# Interface substitutions in a minibinder against antibiotic biosynthesis monooxygenase

The target was an antibiotic biosynthesis monooxygenase from Pseudomonadota.

Target sequence: MIYEIALLPVHKEYVERFSCAFAEVALLLSRAKGYGGHLLARGVETPELFNLIVRWESLEDHTPGFEASEDHLTFMTGLQKYFSEEPRVYHIEGEGESFDTDDDMSSAVRTGNASASRGLWR

Starting binder sequence: SKVLKEEDKEELREILRELKEVRRRQGQKSMSHAFLISLLEHILAGRDEKVPIAIEVLEMRRDMPISPELRERVMRLMEKLERRMQ

Backbone model:
């Protein structure tokens, strides 16, 4: 599994709006080939630095796949004005979620185990 | 008239080659750099309406990690194409 890590510095005056702005274009990301979920998270130490984490089936699905698409152009056009500095992206490779693994195992034993119904990345 | 003439296509291909080489060497990659590359590829394929967007990106993202000379080449070409769109 590939995870895209996007570091998104946002103008201070837009920090409270950025999640809504992202939501307006999120479908363009979530319908991409190979998309496996995302998390948009506001920085704790630096509230104007957002992190967007996206699961991709492969690196190629993100770059060049999504990056070459019309949807990517529309996505970036919708978000550009919010960035206070150049956004940066890198990728990491690893196993899936490790915070709540009961979702995969609970199909056979999910009676009474509510924690099995939720992945952290949703 | 046609916006993108053959000599402009060749210039744009050279620009794209250089932009891609610069991006290839980045550890943490510039997202606006990827956006610009994709805009220019769509323009090369005939999507003239992307020209004003490319100009806006170049103006807005002065901190994009490309040389001032390369940035100016791209800006000059985009402005030339924009004038033809009028």
């Amino acid at each position: 599994m590939i995870y895209e890590i996007a570091l998104l510095p946002v103008h201070k005056e837009y920090v409270e709006r950025f999640s809504c702005a992202f939501a307006e274009v999120a479908l363009l990301l979530s319908r991409a080939k190979g998309y496996g979920g995302h998390l948009l998270a506001r920085g704790v130490e630096t509230p104007e630095l957002f992190n967007l984490i996206v699961r991709w089936e492969s690196l190629e699905d993100h770059t060049p796949g999504f990056e070459a698409s019309e949807d990517h152009l529309t996505f970036m056009t919708g978000l550009q004005k919010y960035f206070s500095e150049e956004p940066r992206v890198y990728h990491i490779e690893g196993e899936g979620e490790s915070f709540d693994t009961d979702d995969d195992m609970s199909s056979a034993v999910r009676t009474g185990n509510a924690s099995a119904s939720r992945g952290l990345w949703r | 008239s046609k916006v993108l003439k053959e000599e402009d296509k060749e210039e744009l291909r050279e620009i794209l080659r250089e932009l891609k080489e610069v991006r290839r060497r980045q550890g943490q990659k510039s997202m606006s750099h990827a956006f610009l590359i994709s805009l220019l590829e769509h323009i090369l394929a005939g999507r003239d309406e992307k020209v004003p967007i490319a100009i806006e990106v170049l103006e807005m993202r002065r901190d994009m990690p490309i040389s001032p000379e390369l940035r100016e080449r791209v800006m000059r070409l985009m402005e030339k194409l924009e004038r033809r769109m009028q």

All structures and effects on binding were computed by a predictive model, and none was measured.

## The target's R88–Y90 strand and neighboring loop

The first design carried Q28->P, replacing a binder loop glutamine that hydrogen-bonded to target R88 and lay against R88 and Y90. Predicted binding was essentially unchanged, and the starting design remained the current lead. Proline only grazed the strand, suggesting that the glutamine's contacts contributed little.

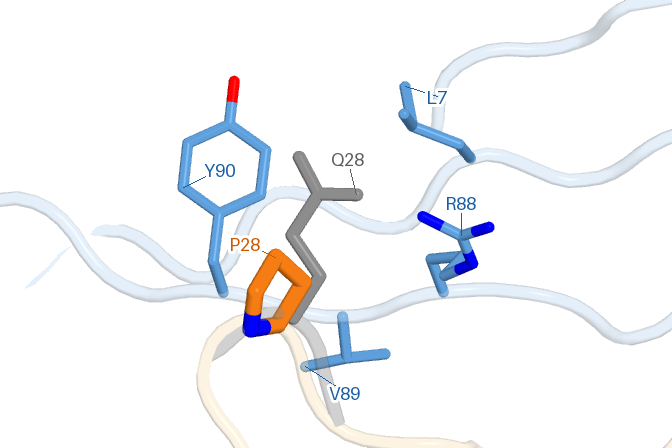
Q28->P beside target R88, V89 and Y90, with the old side chain in gray, the new one in orange and target residues in blue. In every panel, a dashed line is a polar contact in that particular model; the text follows the consensus of the predictions, so the two can differ.

The next design combined R23->K + Q28->I + K50->E + V51->I. Binder R23 and K50 had formed salt bridges with target E67 and E70, respectively; Q28 had met the strand, and V51 had no stable target contact. The design ranked far lower. K23 kept its bridge and I28 still packed on the strand, but E50 placed a negative charge beside target E70. Repulsion was a plausible cause, although it was not tested alone.

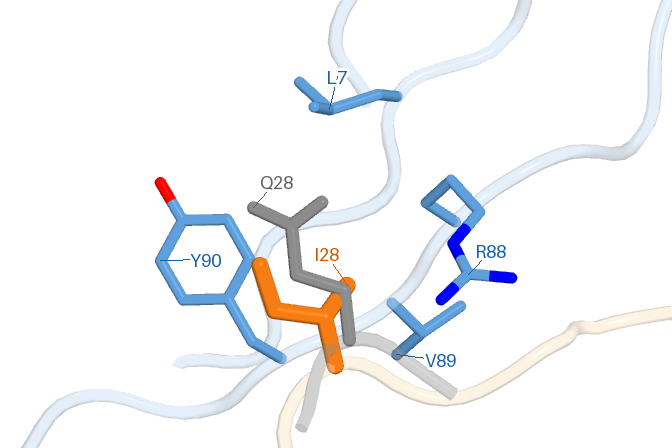
Q28->I near target R88, V89 and Y90.

R61->Y + D63->G altered a binder loop in which R61 hydrogen-bonded to the target backbone at Q80 and F83, and D63 did so at E86. Predicted binding was much weaker. Y61 merely rested against target Q80, and G63 hardly reached E86. The lost hydrogen bonds had probably helped anchor this loop.

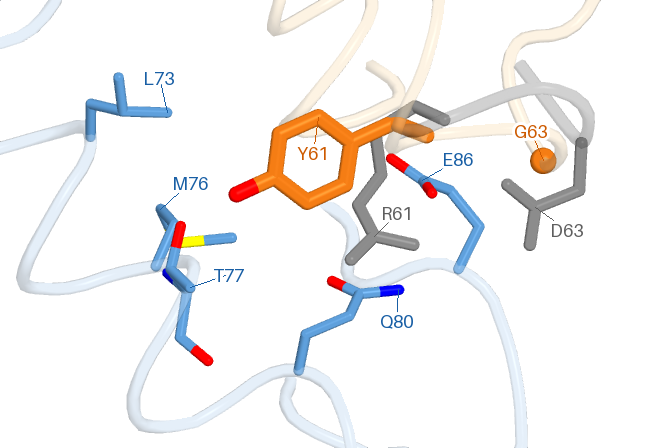
R61->Y + D63->G near target Q80 and E86, with the old binder superimposed on the new pose.

## The E67–L73 surface and other target contacts

S38->I replaced a serine in binder helix 2 that hydrogen-bonded to the backbone of target E67. The calculation strongly disfavored it. Isoleucine touched target A68 and L73, but the hydrogen bond disappeared, as did the bridge from binder K50 to target E70. A bulky, branched side chain may have shifted the helix at a site suited to a small polar one.

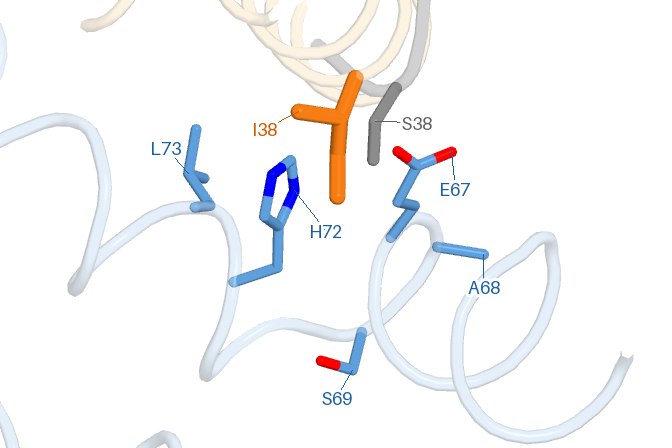
S38->I among target E67, A68 and L73.

In H42->Y + M60->R, the original binder residues had contacted target L73 and Q80, respectively. This design ranked higher and became the current lead. Y42 lay against target S69, E70 and L73 and hydrogen-bonded to the backbone of A68 and E70, while R60 reached Q80 and K81. The larger ring's wider coverage offered a likely explanation, though the two contributions were not separated.

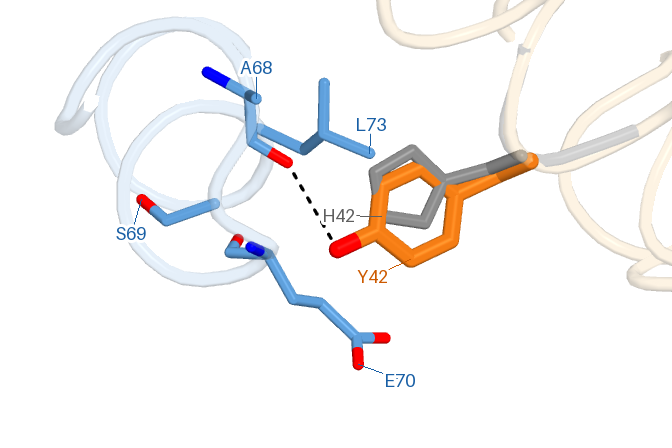
H42->Y with target A68, S69, E70 and L73.

R23->K + Q28->I + K29->S + R60->M was applied to that lead. Binder R23 had paired with target E67, Q28 had met R88 and Y90, K29 had shared a backbone hydrogen bond with V89, and R60 had touched Q80 and K81. The predicted effect was negative. The salt bridge survived and M60 still touched target Q80, but I28 and S29 made only glancing contact. Loss of backbone pairing with the strand may have been responsible.

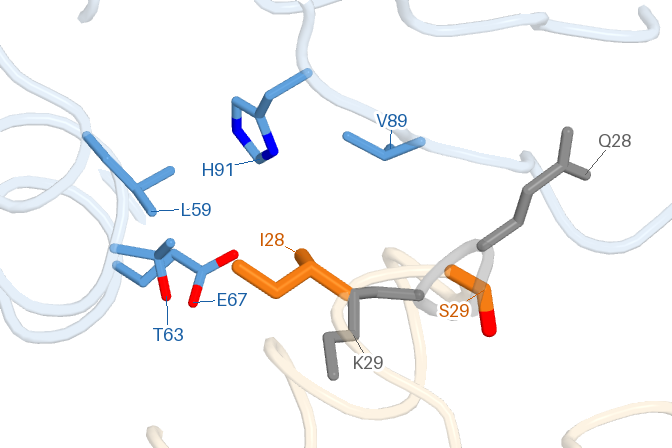
Q28->I + K29->S with target T63, E67 and V89, the old binder overlaid on the new pose.

K50->Y exchanged the binder helix 3 lysine that bridged to target E70 and touched L73. The design was predicted to bind more tightly, and Y50 joined Y42 and R60 in the current lead. Tyrosine hydrogen-bonded to target E70 and packed against both E70 and L73. A positive charge was evidently unnecessary here: a neutral donor could satisfy the carboxylate while its ring covered adjacent surface.

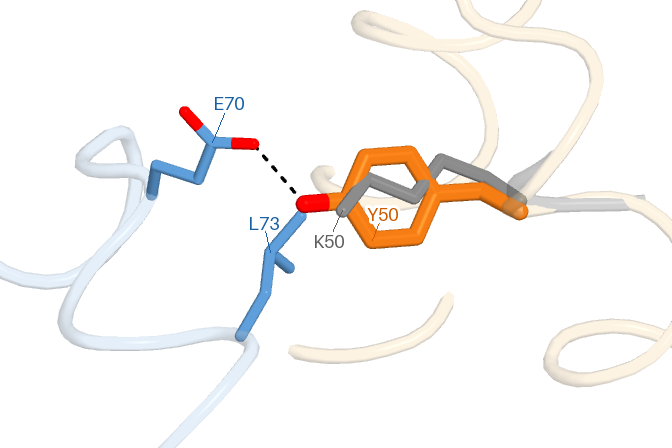
K50->Y beside target E70 and L73.

G27->P + Q28->I + Y42->H + Y50->K changed two binder loop residues near target Y90 and both tyrosines over E70 and L73. It ranked far below the current lead. P27 scarcely touched the target, and I28 lacked the backbone hydrogen bond to R88. K50 regained its salt bridge, while H42 reached only target L73. Removing both tyrosines probably accounted for much of the decline, although the loop substitutions could have contributed.

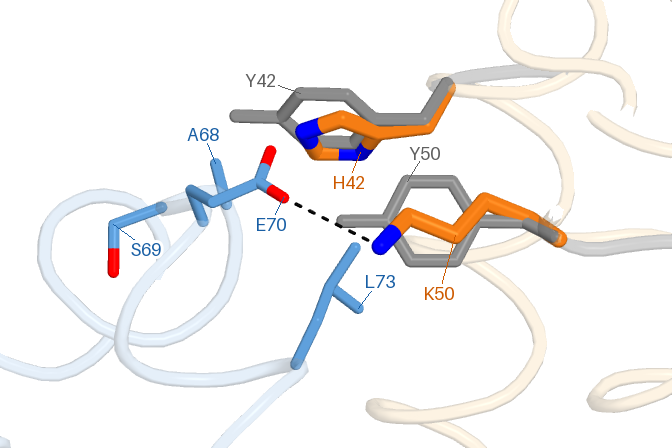
Y42->H + Y50->K near target A68, S69, E70 and L73.

## The L8 and M76 patch and its flanks

M31->L + S32->K + R61->T + D63->N came next. Binder M31 had nestled among target L8, M76, P87 and V89; S32 and D63 had hydrogen-bonded to E86, and R61 to the F83 backbone. The predicted effect was strongly negative. L31 kept its backbone bonds but no longer reached target L8, K32 lost the side-chain bond to E86, and T61 and N63 made no hydrogen bonds to the target. Shallower packing and weaker polar anchoring were both plausible causes.

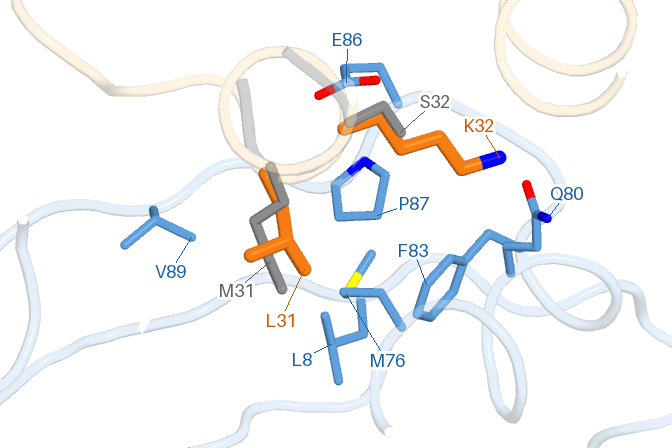
M31->L + S32->K among target L8, M76, F83, E86 and P87.

Another design introduced Q28->P + H33->L + Y42->F + R60->M. Binder Q28 had contacted target R88 and Y90, H33 had brushed E86, Y42 had bonded to the A68 and E70 backbone, and R60 had touched Q80 and K81. The calculation favored this combination, and all four substitutions were carried forward. F42 retained the packing on target S69, E70 and L73, implying that the ring mattered more than its hydroxyl. Binder M31 gained contact with target A6 and R88, and binder P65 with E86. Proline may have stiffened the loop in a suitable shape, but it had been neutral alone in the starting design, so no single substitution could be credited.

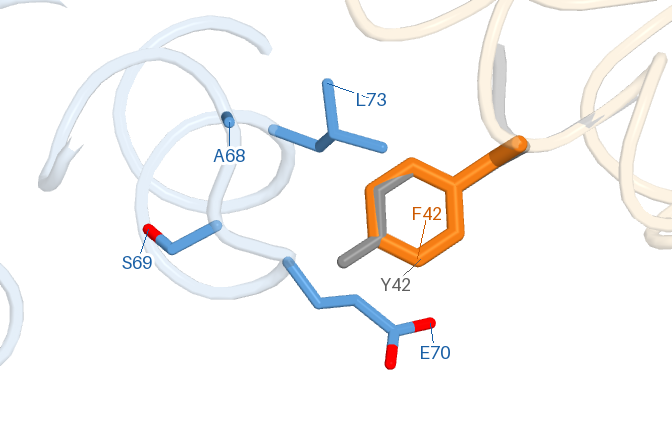
Y42->F beside target A68, S69, E70 and L73.

R23->K + F42->H + A45->E + V74->A altered the binder's partner for target E67, its ring over S69, E70 and L73, and two positions without persistent target contacts. The design was predicted to bind more weakly. K23 kept the bridge and added a hydrogen bond to target T63, but H42 touched only L73, and binder M31 lost its recently gained contacts. Histidine again appeared to cover too little surface, though indirect effects of the other substitutions remained possible.

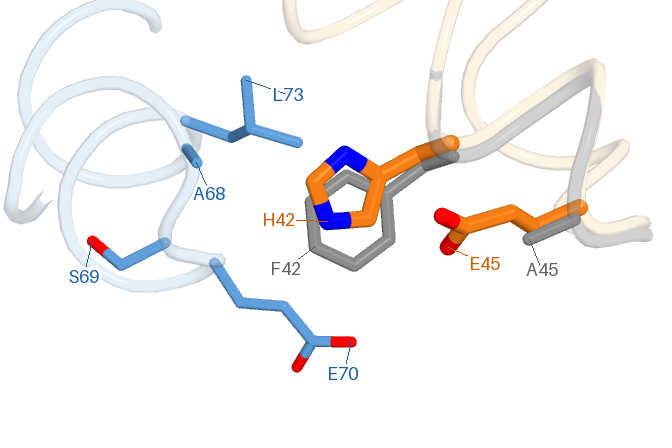
F42->H + A45->E with target S69, E70 and L73.

## The target helix from E70 to K81 and the interface rim

In F35->M + L39->F + F42->K + D63->E, the first three binder residues had all contacted target L73, with F35 also spanning M76, T77 and Q80; D63 had bonded to the E86 backbone. Predicted binding was far weaker. M35 reached only target H72 and L73, F39 and K42 lay against A68, and E63 barely met E86. The hydrophobic cluster around target L73 seemed to have largely come apart.

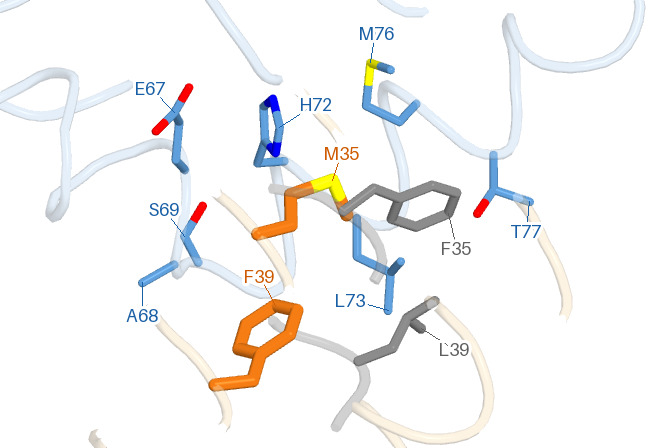
F35->M + L39->F near target A68, H72, L73 and M76.

F35->V + R61->G replaced the same binder ring along the target helix and the arginine bonded to the backbone of target F83. This design also ranked far lower. The model could not place it reliably, so its contacts could not be interpreted. Shrinking both side chains presumably removed too much support, but their shares were unknown.

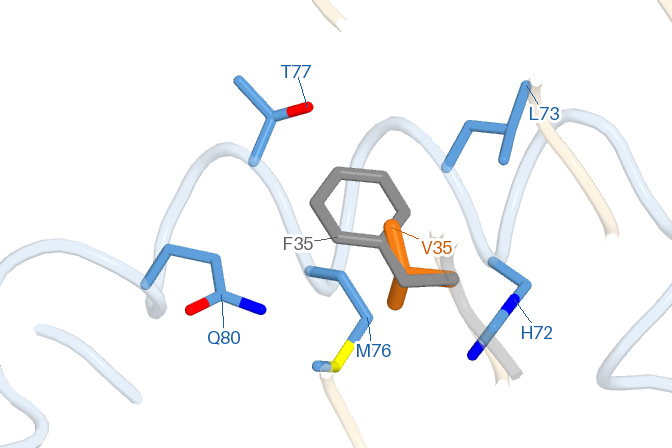
F35->V with target L73, M76, T77 and Q80, the variant superimposed on the earlier design's pose.

R47->L + M60->I exchanged a binder loop arginine paired with target E70 and the methionine resting on Q80. The calculation disfavored the pair. L47 only skimmed target E70, I60 had no lasting contact, and binder P28 and M31 lost some packing on the strands. The missing salt bridge was a reasonable explanation, though either substitution could have contributed.

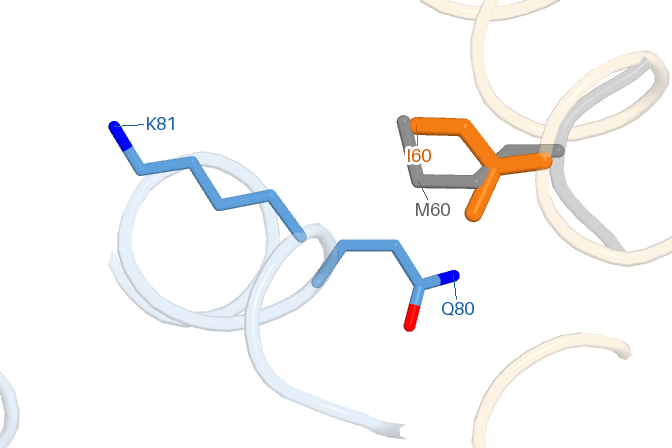
M60->I near target Q80 and K81.

L33->Q changed a binder helix 2 residue that barely reached target E86. The predicted effect was neutral, and the current lead was retained. Glutamine was equally peripheral, which probably explained why its polarity made little difference.

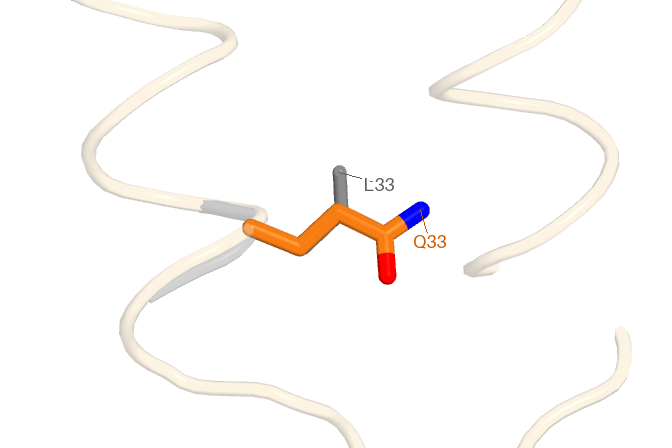
L33->Q in the binder, with no target residue near enough to be drawn.

M60->D replaced the binder methionine lying against target Q80. The design ranked about level with the current lead and was not adopted. Aspartate made no steady target contact, suggesting that packing at this position was dispensable and that R47->L was the likelier cause of the decline seen with M60->I.

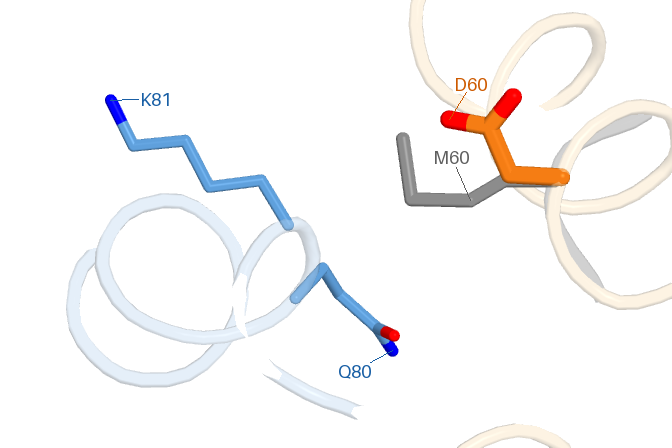
M60->D near target Q80 and K81.

## The complete interface

The best design carried Q28->P + H33->L + H42->F + K50->Y relative to the start. It ranked far higher than the starting design, and its interface was predicted with confidence.

Final binder sequence: SKVLKEEDKEELREILRELKEVRRRQGPKSMSLAFLISLLEFILAGRDEYVPIAIEVLEMRRDMPISPELRERVMRLMEKLERRMQ

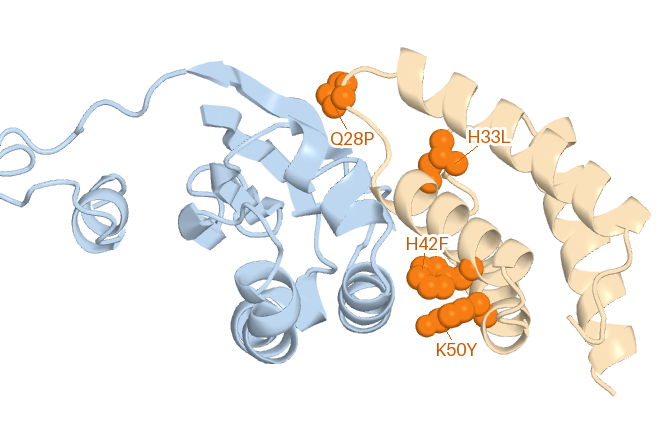
The final complex, with the target in pale blue, the binder in pale orange and side chains that differ from the start as orange spheres.

The predictions favored a hydrophobic center on binder helix 2: a long, flexible M31 reaching target A6, L8 and M76, an aromatic F35 along the target helix, and L39 against L73. Around target E70 and L73, they favored phenylalanine or tyrosine at binder position 42, tyrosine at 50 and a positive residue at 47.

Polar contacts framed this center. Binder S38, R61 and D63 hydrogen-bonded to the target backbone, S30 and S32 engaged target E86, and R23 paired with target E67. The binder backbone at 29 and 31 paired with target V89 and P87. Among these preferences, only those at binder positions 38 and 50 were isolated by single substitutions. Positions 28, 33 and 60 tolerated the single changes tried.

The calculation disfavored isoleucine at binder position 38, along with designs that put a negative charge at 50, replaced M31 or F35, used histidine or lysine at 42 in place of the six-membered ring, or gave up the hydrogen bonds from 61 and 63.